# Changing an antibody Fv against a Corynebacterium DUF6457 domain-containing protein

Target, the DUF6457 domain-containing protein: MGDFEKWLREASEAVGVDYEVLEPRINDLLDLTKHVAHGPSRPAAPLTAFLVGVSAGKASGSNEEMSAKALESIKSLVSIIEEKYPAAEE

Starting binder, with heavy (HC) and light (LC) chains each numbered sequentially: VH: QVQLLESGGGLVQPGGSLRLSCAASGFTFSDYAMSWVRQAPGKGLEWVSGIQVYEGTTYYADSVKGRFTISRDNSKNTLYLQMNSLRAEDTAVYYCARNRPYSSSFTLLAYWGQGTLVTVSS VL: QSVLTQPPSASGTPGQRVTISCSGSSSNIKIDIDSWYQQLPGTAPKLLIYKNNKRASGVPDRFSGSKSGTSASLAISGLQSEDEADYYCSAQDVSTNLAVFGGGTKLTVL

A model of the two together, with the target as the first chain:
Amino acid sequence: MGDFEKWLREASEAVGVDYEVLEPRINDLLDLTKHVAHGPSRPAAPLTAFLVGVSAGKASGSNEEMSAKALESIKSLVSIIEEKYPAAEE
Amino acid sequence: QVQLLESGGGLVQPGGSLRLSCAASGFTFSDYAMSWVRQAPGKGLEWVSGIQVYEGTTYYADSVKGRFTISRDNSKNTLYLQMNSLRAEDTAVYYCARNRPYSSSFTLLAYWGQGTLVTVSS
Amino acid sequence: QSVLTQPPSASGTPGQRVTISCSGSSSNIKIDIDSWYQQLPGTAPKLLIYKNNKRASGVPDRFSGSKSGTSASLAISGLQSEDEADYYCSAQDVSTNLAVFGGGTKLTVL
Repeated sequence: MGDFEKWLREASEAVGVDYEVLEPRINDLLDLTKHVAHGPSRPAAPLTAFLVGVSAGKASGSNEEMSAKALESIKSLVSIIEEKYPAAEE
Repeated sequence: QVQLLESGGGLVQPGGSLRLSCAASGFTFSDYAMSWVRQAPGKGLEWVSGIQVYEGTTYYADSVKGRFTISRDNSKNTLYLQMNSLRAEDTAVYYCARNRPYSSSFTLLAYWGQGTLVTVSS
Repeated sequence: QSVLTQPPSASGTPGQRVTISCSGSSSNIKIDIDSWYQQLPGTAPKLLIYKNNKRASGVPDRFSGSKSGTSASLAISGLQSEDEADYYCSAQDVSTNLAVFGGGTKLTVL
């Protein structure tokens, strides 16, 4: 287990959130931070991720439901960013 | 312009091994998630394996898990698929595909190669 | 067989509107259908629609996607003879991040 995963498991335990909420969303969150950094601004990236976490926590209590809500929020925010800050042609 | 060129296909006996390569050009290879997708003759598409950009995490369809290994060499701009313990049902055209920018979901396959044929036959 | 169900075939005449459906199990909230691919005979697949309703670069406006619950739909308006192809939906299993394709729909233009 690498330091990246080891830290995230430790952080999850410390804040009382099951790692299973985070694990399937890690790449989605990293995508979101790239979109924010290259669109609105780099300092907004961690703040936007915080909003996703709060939104997910307002869902019902299951790990699957919180993780799914996080994915929905990420997709919505990426869509807004792509519309307002279109990337260079792929 | 984005180009993906698969190679390494051919005829192999059941239980054999084969290594596919996908040479990439026209983009910063290390910035993109990549996939292998296969299509058996006369059949539909099957996503086989993917590799992420951030931590390089690899993913496999259940049909190939434990037998196939996806890897990439960013210094050579090349994606690989090592196929071991091949079976007749692995016979297919294998496509290399690249994700959209800033996108890790393997449903977002924006560019595809022309494919390389693998035939597994006694 | 596939966790995503598409009709095996569809047909229409030039100028018509055709829809192709894609559905996952109603009880499987882990499957997120979001993209469509076109495969012309003898060619590699091409991304048509991503993120439910966004057209890939170079795709004409007569192609559109929509989604409701566990089902998605590809619509082709103003059908043309060059639209004769196989069409595949694709979904992510949001818990494992694996991708899956639907079984495909062969569209015939009459």

All structures and binding effects here come from computation rather than measurement.

## The heavy-chain loops along target N27 to H38

Design 1. If HC Y102H and HC S104K are made in the starting template, does binding suffer?

Prediction: Yes, severely, so the template stays. In CDR-H3, HC Y102 rests against target K34, H35 and H38, while HC S104 hydrogen-bonds to target D31. The variant cannot be placed reliably, so a smaller ring or a crowded lysine is only a possible cause.

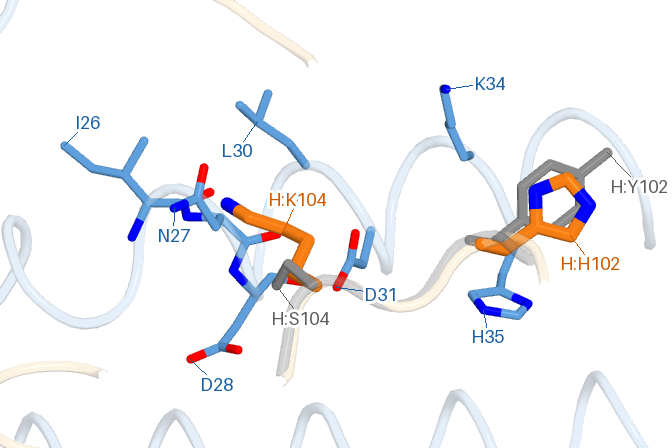
HC Y102H and S104K overlaid on the template's pose, with old side chains gray, new ones orange and target residues, including D31, K34 and H35, blue. Only one of the repeated predictions is pictured each time, with dashes for its possible hydrogen bonds; some don't hold up in repeat predictions, and the text doesn't count them.

Design 2. Does HC Y102F undermine what the template already does well?

Prediction: No, it keeps pace, and the template stays. Phenylalanine preserves the packing and the backbone hydrogen bond to target H35, suggesting that the hydroxyl is dispensable.

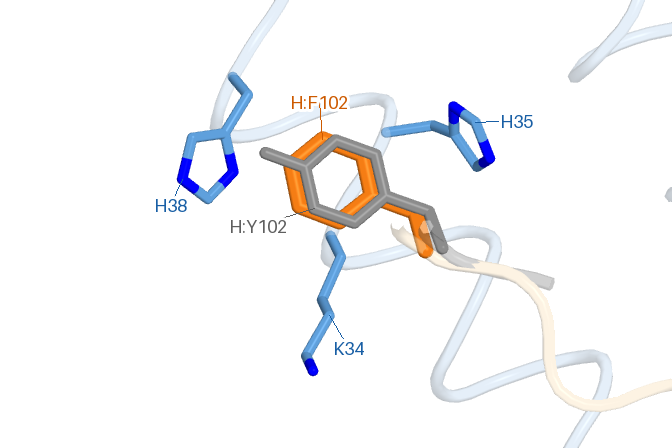
HC Y102F beside target K34, H35 and H38.

Design 3. Could HC Y54N and HC Y59A cost the binder some grip?

Prediction: Yes, the grip loosens greatly, and both are dropped. In CDR-H2, HC Y54 lies against target N27, L30, D31 and K34, hydrogen-bonding to L30 and D31, while HC Y59 bonds to target N27. Smaller residues probably fall short of these partners, though no dependable pose emerges.

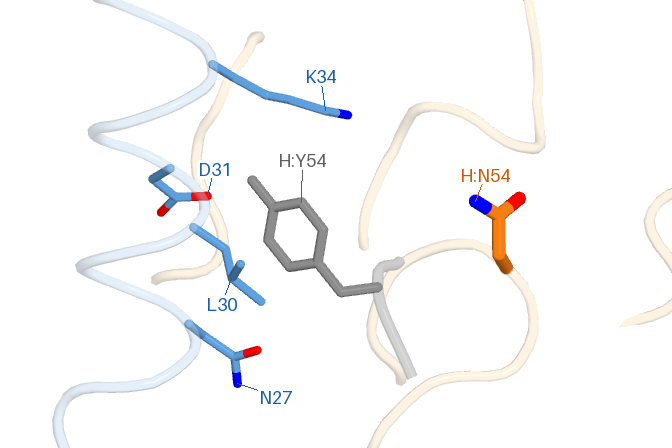
HC Y54N overlaid on the template's pose near target N27, L30, D31 and K34.

Design 4. Is the variant with HC Y59H and HC S103D a stronger or weaker candidate?

Prediction: Far weaker, it seems, and it is set aside. Its pose is uncertain. Histidine may lose the bond to target N27, and since HC S103 grazes target D31, aspartate there may bring two negative charges together.

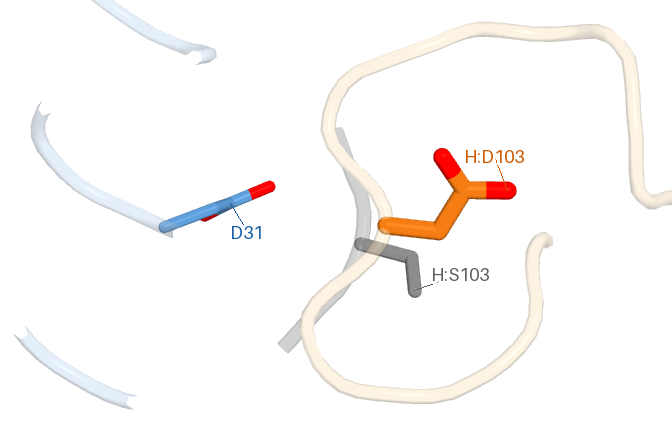
HC S103D beside target D31.

## The light-chain loops and their heavy-chain neighbors

Design 5. Do LC K51R and LC S95N raise binding?

Prediction: They do, and both enter the template. In CDR-L2, arginine keeps lysine's salt bridge to target E82 and adds packing against target V78 and E82, plausibly through its broader tip. LC 95 stays at the fringe, while LC K54 gains a bridge to target E83. Neither change is tested alone.

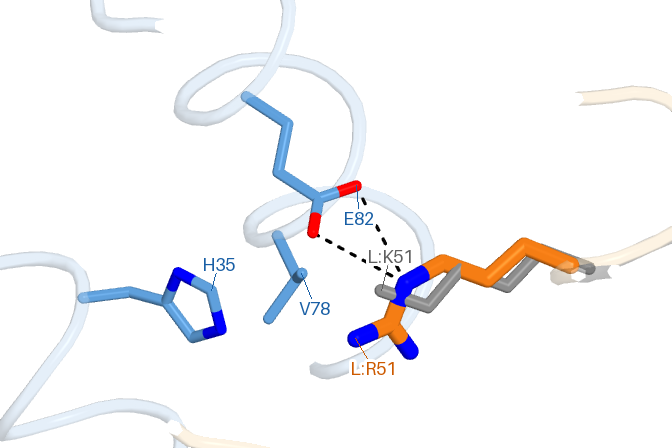
LC K51R with target H35, V78 and E82.

Design 6. If LC V94M is made, does binding suffer?

Prediction: No, it holds steady, and the template stays. The longer CDR-L3 side chain keeps target L71 and reaches target E72, but its backbone bond to target R25 disappears. HC Y54 also rearranges its hydrogen bonds, so gains and losses may cancel.

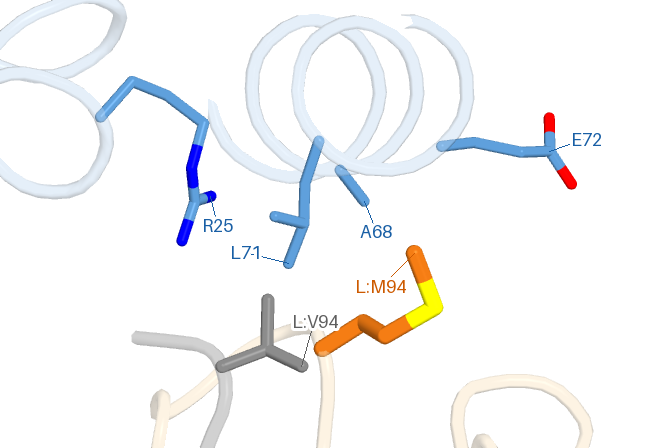
LC V94M among target R25, A68, L71 and E72.

Design 7. Do HC Y102F and LC Q92R undermine the template's strengths?

Prediction: No, they build on them, and both carry forward. LC Q92 has no lasting contact, whereas arginine forms a salt bridge with target D28 and leans on target L71, despite the nearby positive charge of target R25. HC F102 keeps tyrosine's contacts and is neutral in design 2, making arginine the likelier contributor.

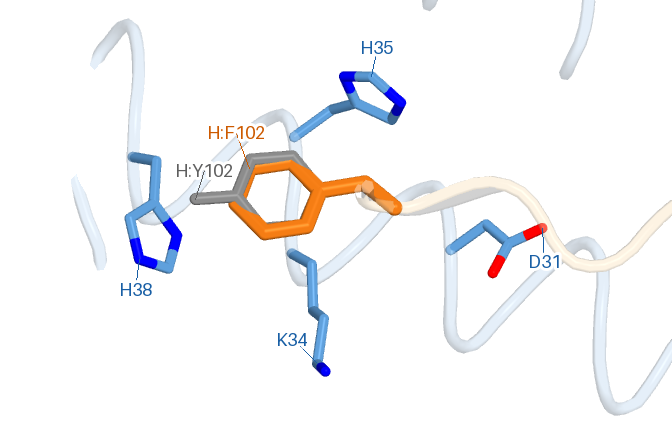
HC Y102F with target D31, K34, H35 and H38.

Design 8. Could HC Y59F cost the binder some grip?

Prediction: No, the grip stays as before, as does the template. By now HC Y59 only brushes target N27, and phenylalanine has no regular partner, so losing the hydroxyl apparently costs little.

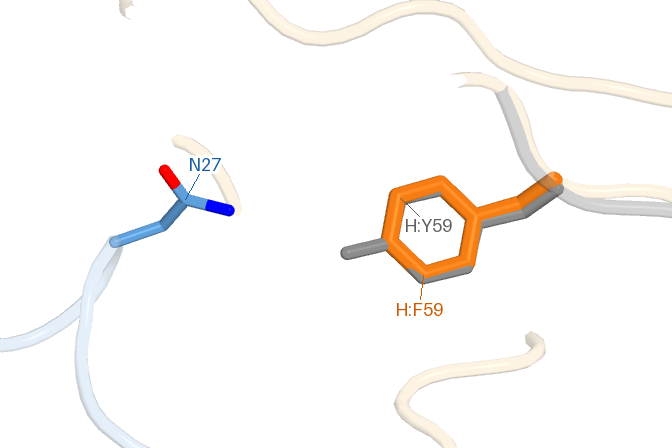
HC Y59F near target N27.

Design 9. Is the HC P101Y variant a stronger or weaker candidate?

Prediction: Stronger, it seems, and it becomes the template. Proline scarcely reaches target H35 and E89. Tyrosine settles against target H35 and A87 and hydrogen-bonds to target E82. Its ring and hydroxyl appear to outweigh lost LC contacts with target V78 and S79.

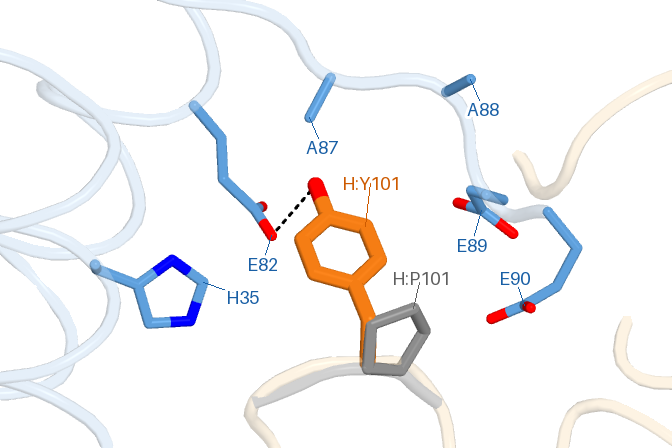
HC P101Y with target H35, E82, A87 and E89.

## Around target K75, E82 and D31

Design 10. Does LC D32Y raise binding?

Prediction: It doesn't; it lowers it sharply and is discarded. In CDR-L1, aspartate forms a salt bridge with target K75. Tyrosine substitutes a hydrogen bond and packing against target K75 and L71, which apparently cannot replace the charge pair.

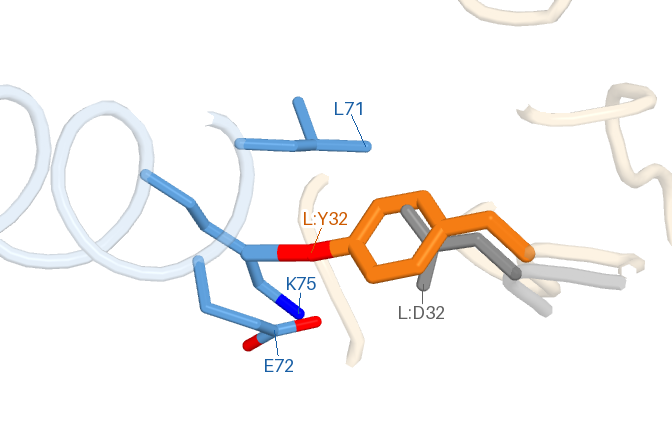
LC D32Y beside target L71, E72 and K75.

Design 11. If HC R100K and HC S104D are made, does binding suffer?

Prediction: Yes, badly, and neither is kept. HC R100 pairs with target E82, and HC S104 bonds to target D31 through both backbone and side chain. Aspartate could repel that acid, but the model finds no trustworthy pose to check this against.

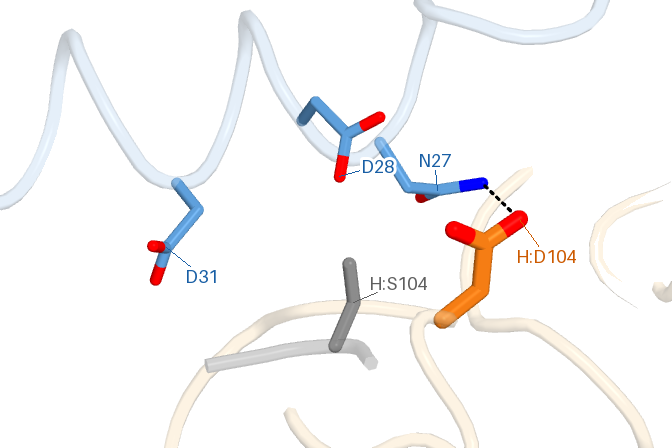
HC S104D near target N27, D28 and D31.

Design 12. Do HC Y54F and HC R100K undermine what the template does well?

Prediction: Yes, heavily, so the template stays. Without its hydroxyl, HC 54 loses its bonds to target L30 and D31 and touches only target F4 and L30. HC K100 pairs with target E90 instead of E82, and HC Y101 also loses its bond to E82. Either disruption could matter.

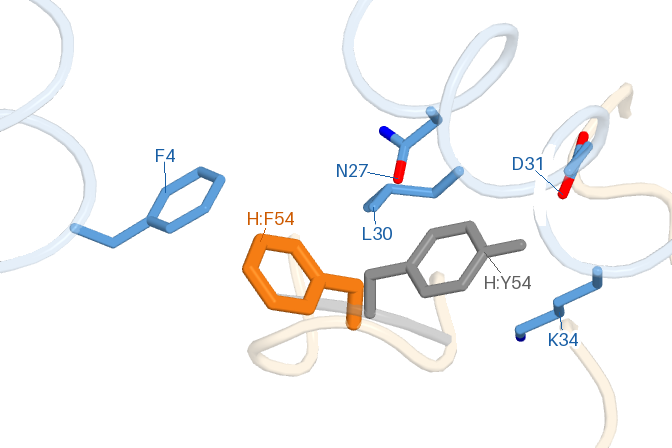
HC Y54F with target F4, N27, L30, D31 and K34.

## Across both chains, from target F4 to A87

Design 13. Could HC E55Q and LC V94M cost the binder some grip?

Prediction: No, the grip tightens, and both join the template. HC 55 still meets target F4, and LC 94 still meets target R25, A68 and L71, so these contacts do not explain the gain. Elsewhere, LC D34 gains a bridge to target K75 and LC Y50 a bond to target E82, which may outweigh other losses.

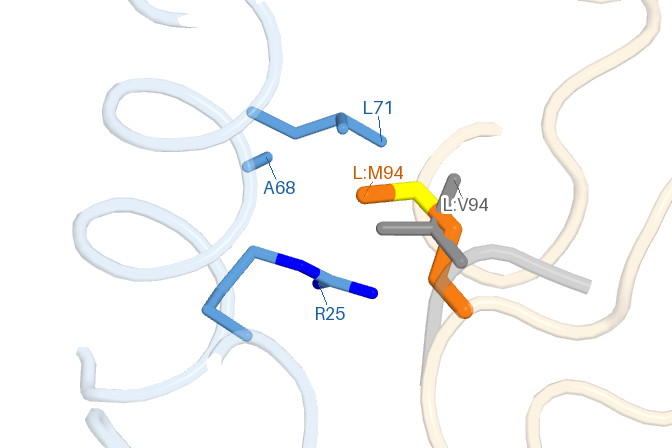
LC V94M beside target R25, A68 and L71.

Design 14. Is the LC D34E variant a stronger or weaker candidate?

Prediction: Neither; it seems equivalent, and the template stays. The longer acid keeps the bridge to target K75 and adds packing, perhaps offset by lost bonds from LC Y50 and N52 to target E82 and K75.

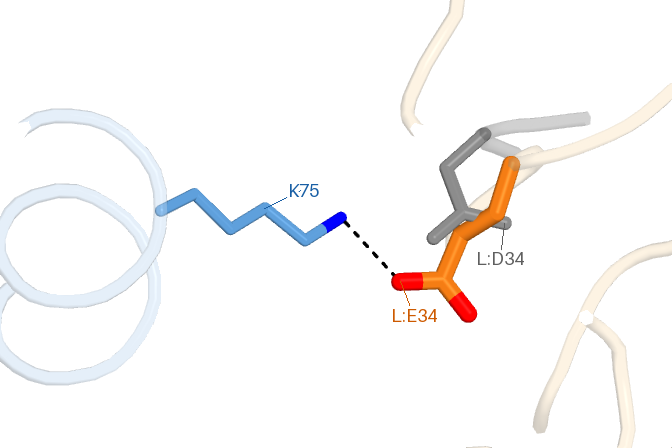
LC D34E beside target K75.

Design 15. Do HC D31N, HC F102W, LC K30R and LC D34E together raise binding?

Prediction: They do, and all carry forward. Tryptophan's larger ring keeps target K34, H35 and H38 and reaches target A87. LC R30 meets target E64, where lysine has no steady partner, and LC E34 again holds target K75. HC N31 gives up a faint touch on target K34. Added packing may explain the gain, but no single change can claim it.

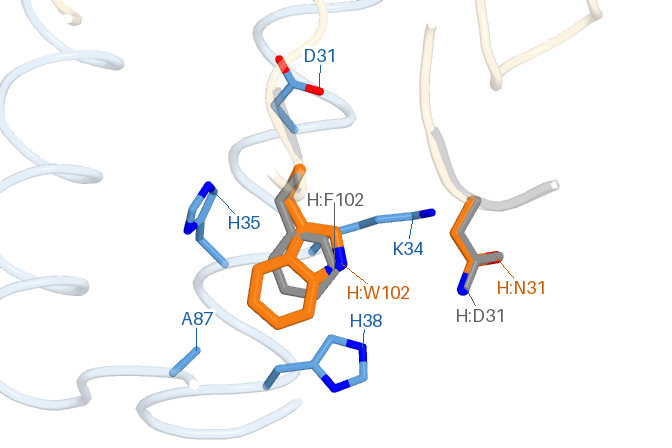
HC F102W and D31N with target K34, H35, H38 and A87.

Design 16. If HC R100K and HC Y111D are made, does binding suffer?

Prediction: Yes, and both are dropped. HC K100 pairs with target E89 instead of E82, and HC D111 loses a marginal contact with target E90. HC Y101 also lets go of target H35, E82 and A87, suggesting a disturbed CDR-H3.

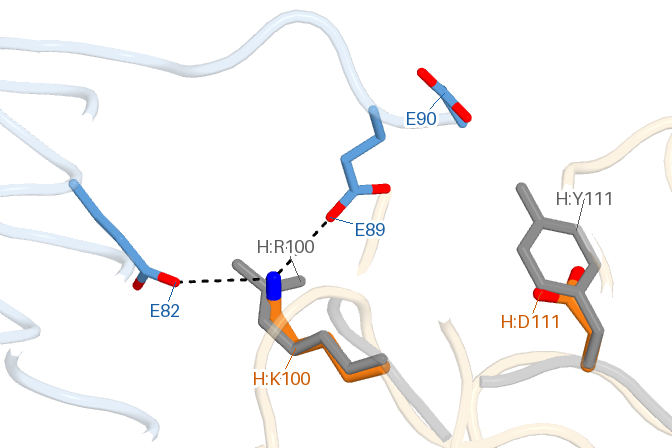
HC R100K and Y111D with target E82, E89 and E90.

Design 17. Do HC Y54N and LC Y50L undermine the template's strengths?

Prediction: Yes, they do, and the template stays. Asparagine loses the packing and hydrogen bonds around target D31, while leucine, in the LC framework, cannot make tyrosine's bond to target E82. Both losses may contribute.

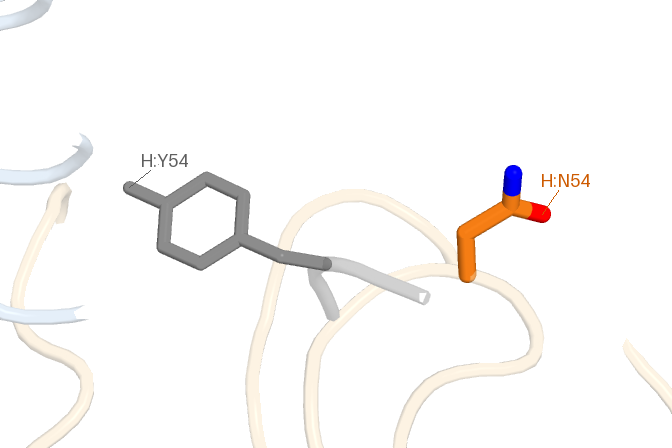
HC Y54N, with the template overlaid on the new pose and no target residue near enough to draw.

## What this target wants

Design 15 is the best overall, with predicted binding far better than the start. It carries HC D31N, E55Q, P101Y and Y102W, and LC K30R, D34E, K51R, Q92R, V94M and S95N.

Its sequence: VH: QVQLLESGGGLVQPGGSLRLSCAASGFTFSNYAMSWVRQAPGKGLEWVSGIQVYQGTTYYADSVKGRFTISRDNSKNTLYLQMNSLRAEDTAVYYCARNRYWSSSFTLLAYWGQGTLVTVSS VL: QSVLTQPPSASGTPGQRVTISCSGSSSNIRIDIESWYQQLPGTAPKLLIYRNNKRASGVPDRFSGSKSGTSASLAISGLQSEDEADYYCSARDMNTNLAVFGGGTKLTVL

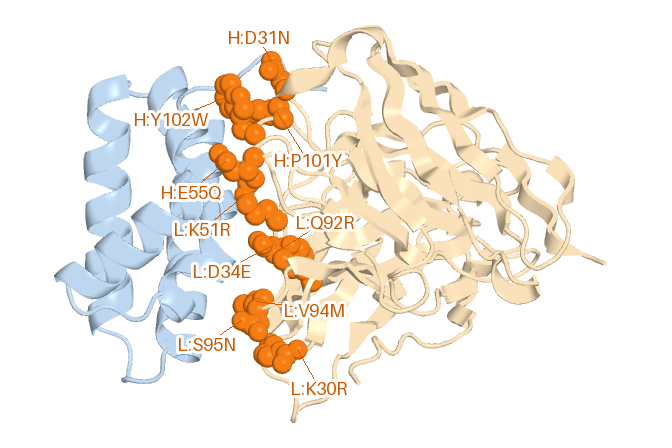
The final complex, with the target pale blue, the binder pale orange and side chains that differ from the start as orange spheres.

The predictions favor large aromatics at HC 101 and 102 around target H35, with HC Y54 and the small HC S104 offering hydroxyls to target D31. They also favor matched charges: arginines at HC 100 and LC 51 for target E82, arginine at LC 92 for target D28, and acids at LC 32 and 34 for target K75. A nonpolar side chain at LC 94 suits target L71.

They argue against trading the LC D32 salt bridge for aromatic packing. More tentatively, since these changes come only in pairs, they disfavor replacing HC Y54, putting lysine at HC 100, or placing a charge at HC 104 or an acid at HC 103 beside target D31.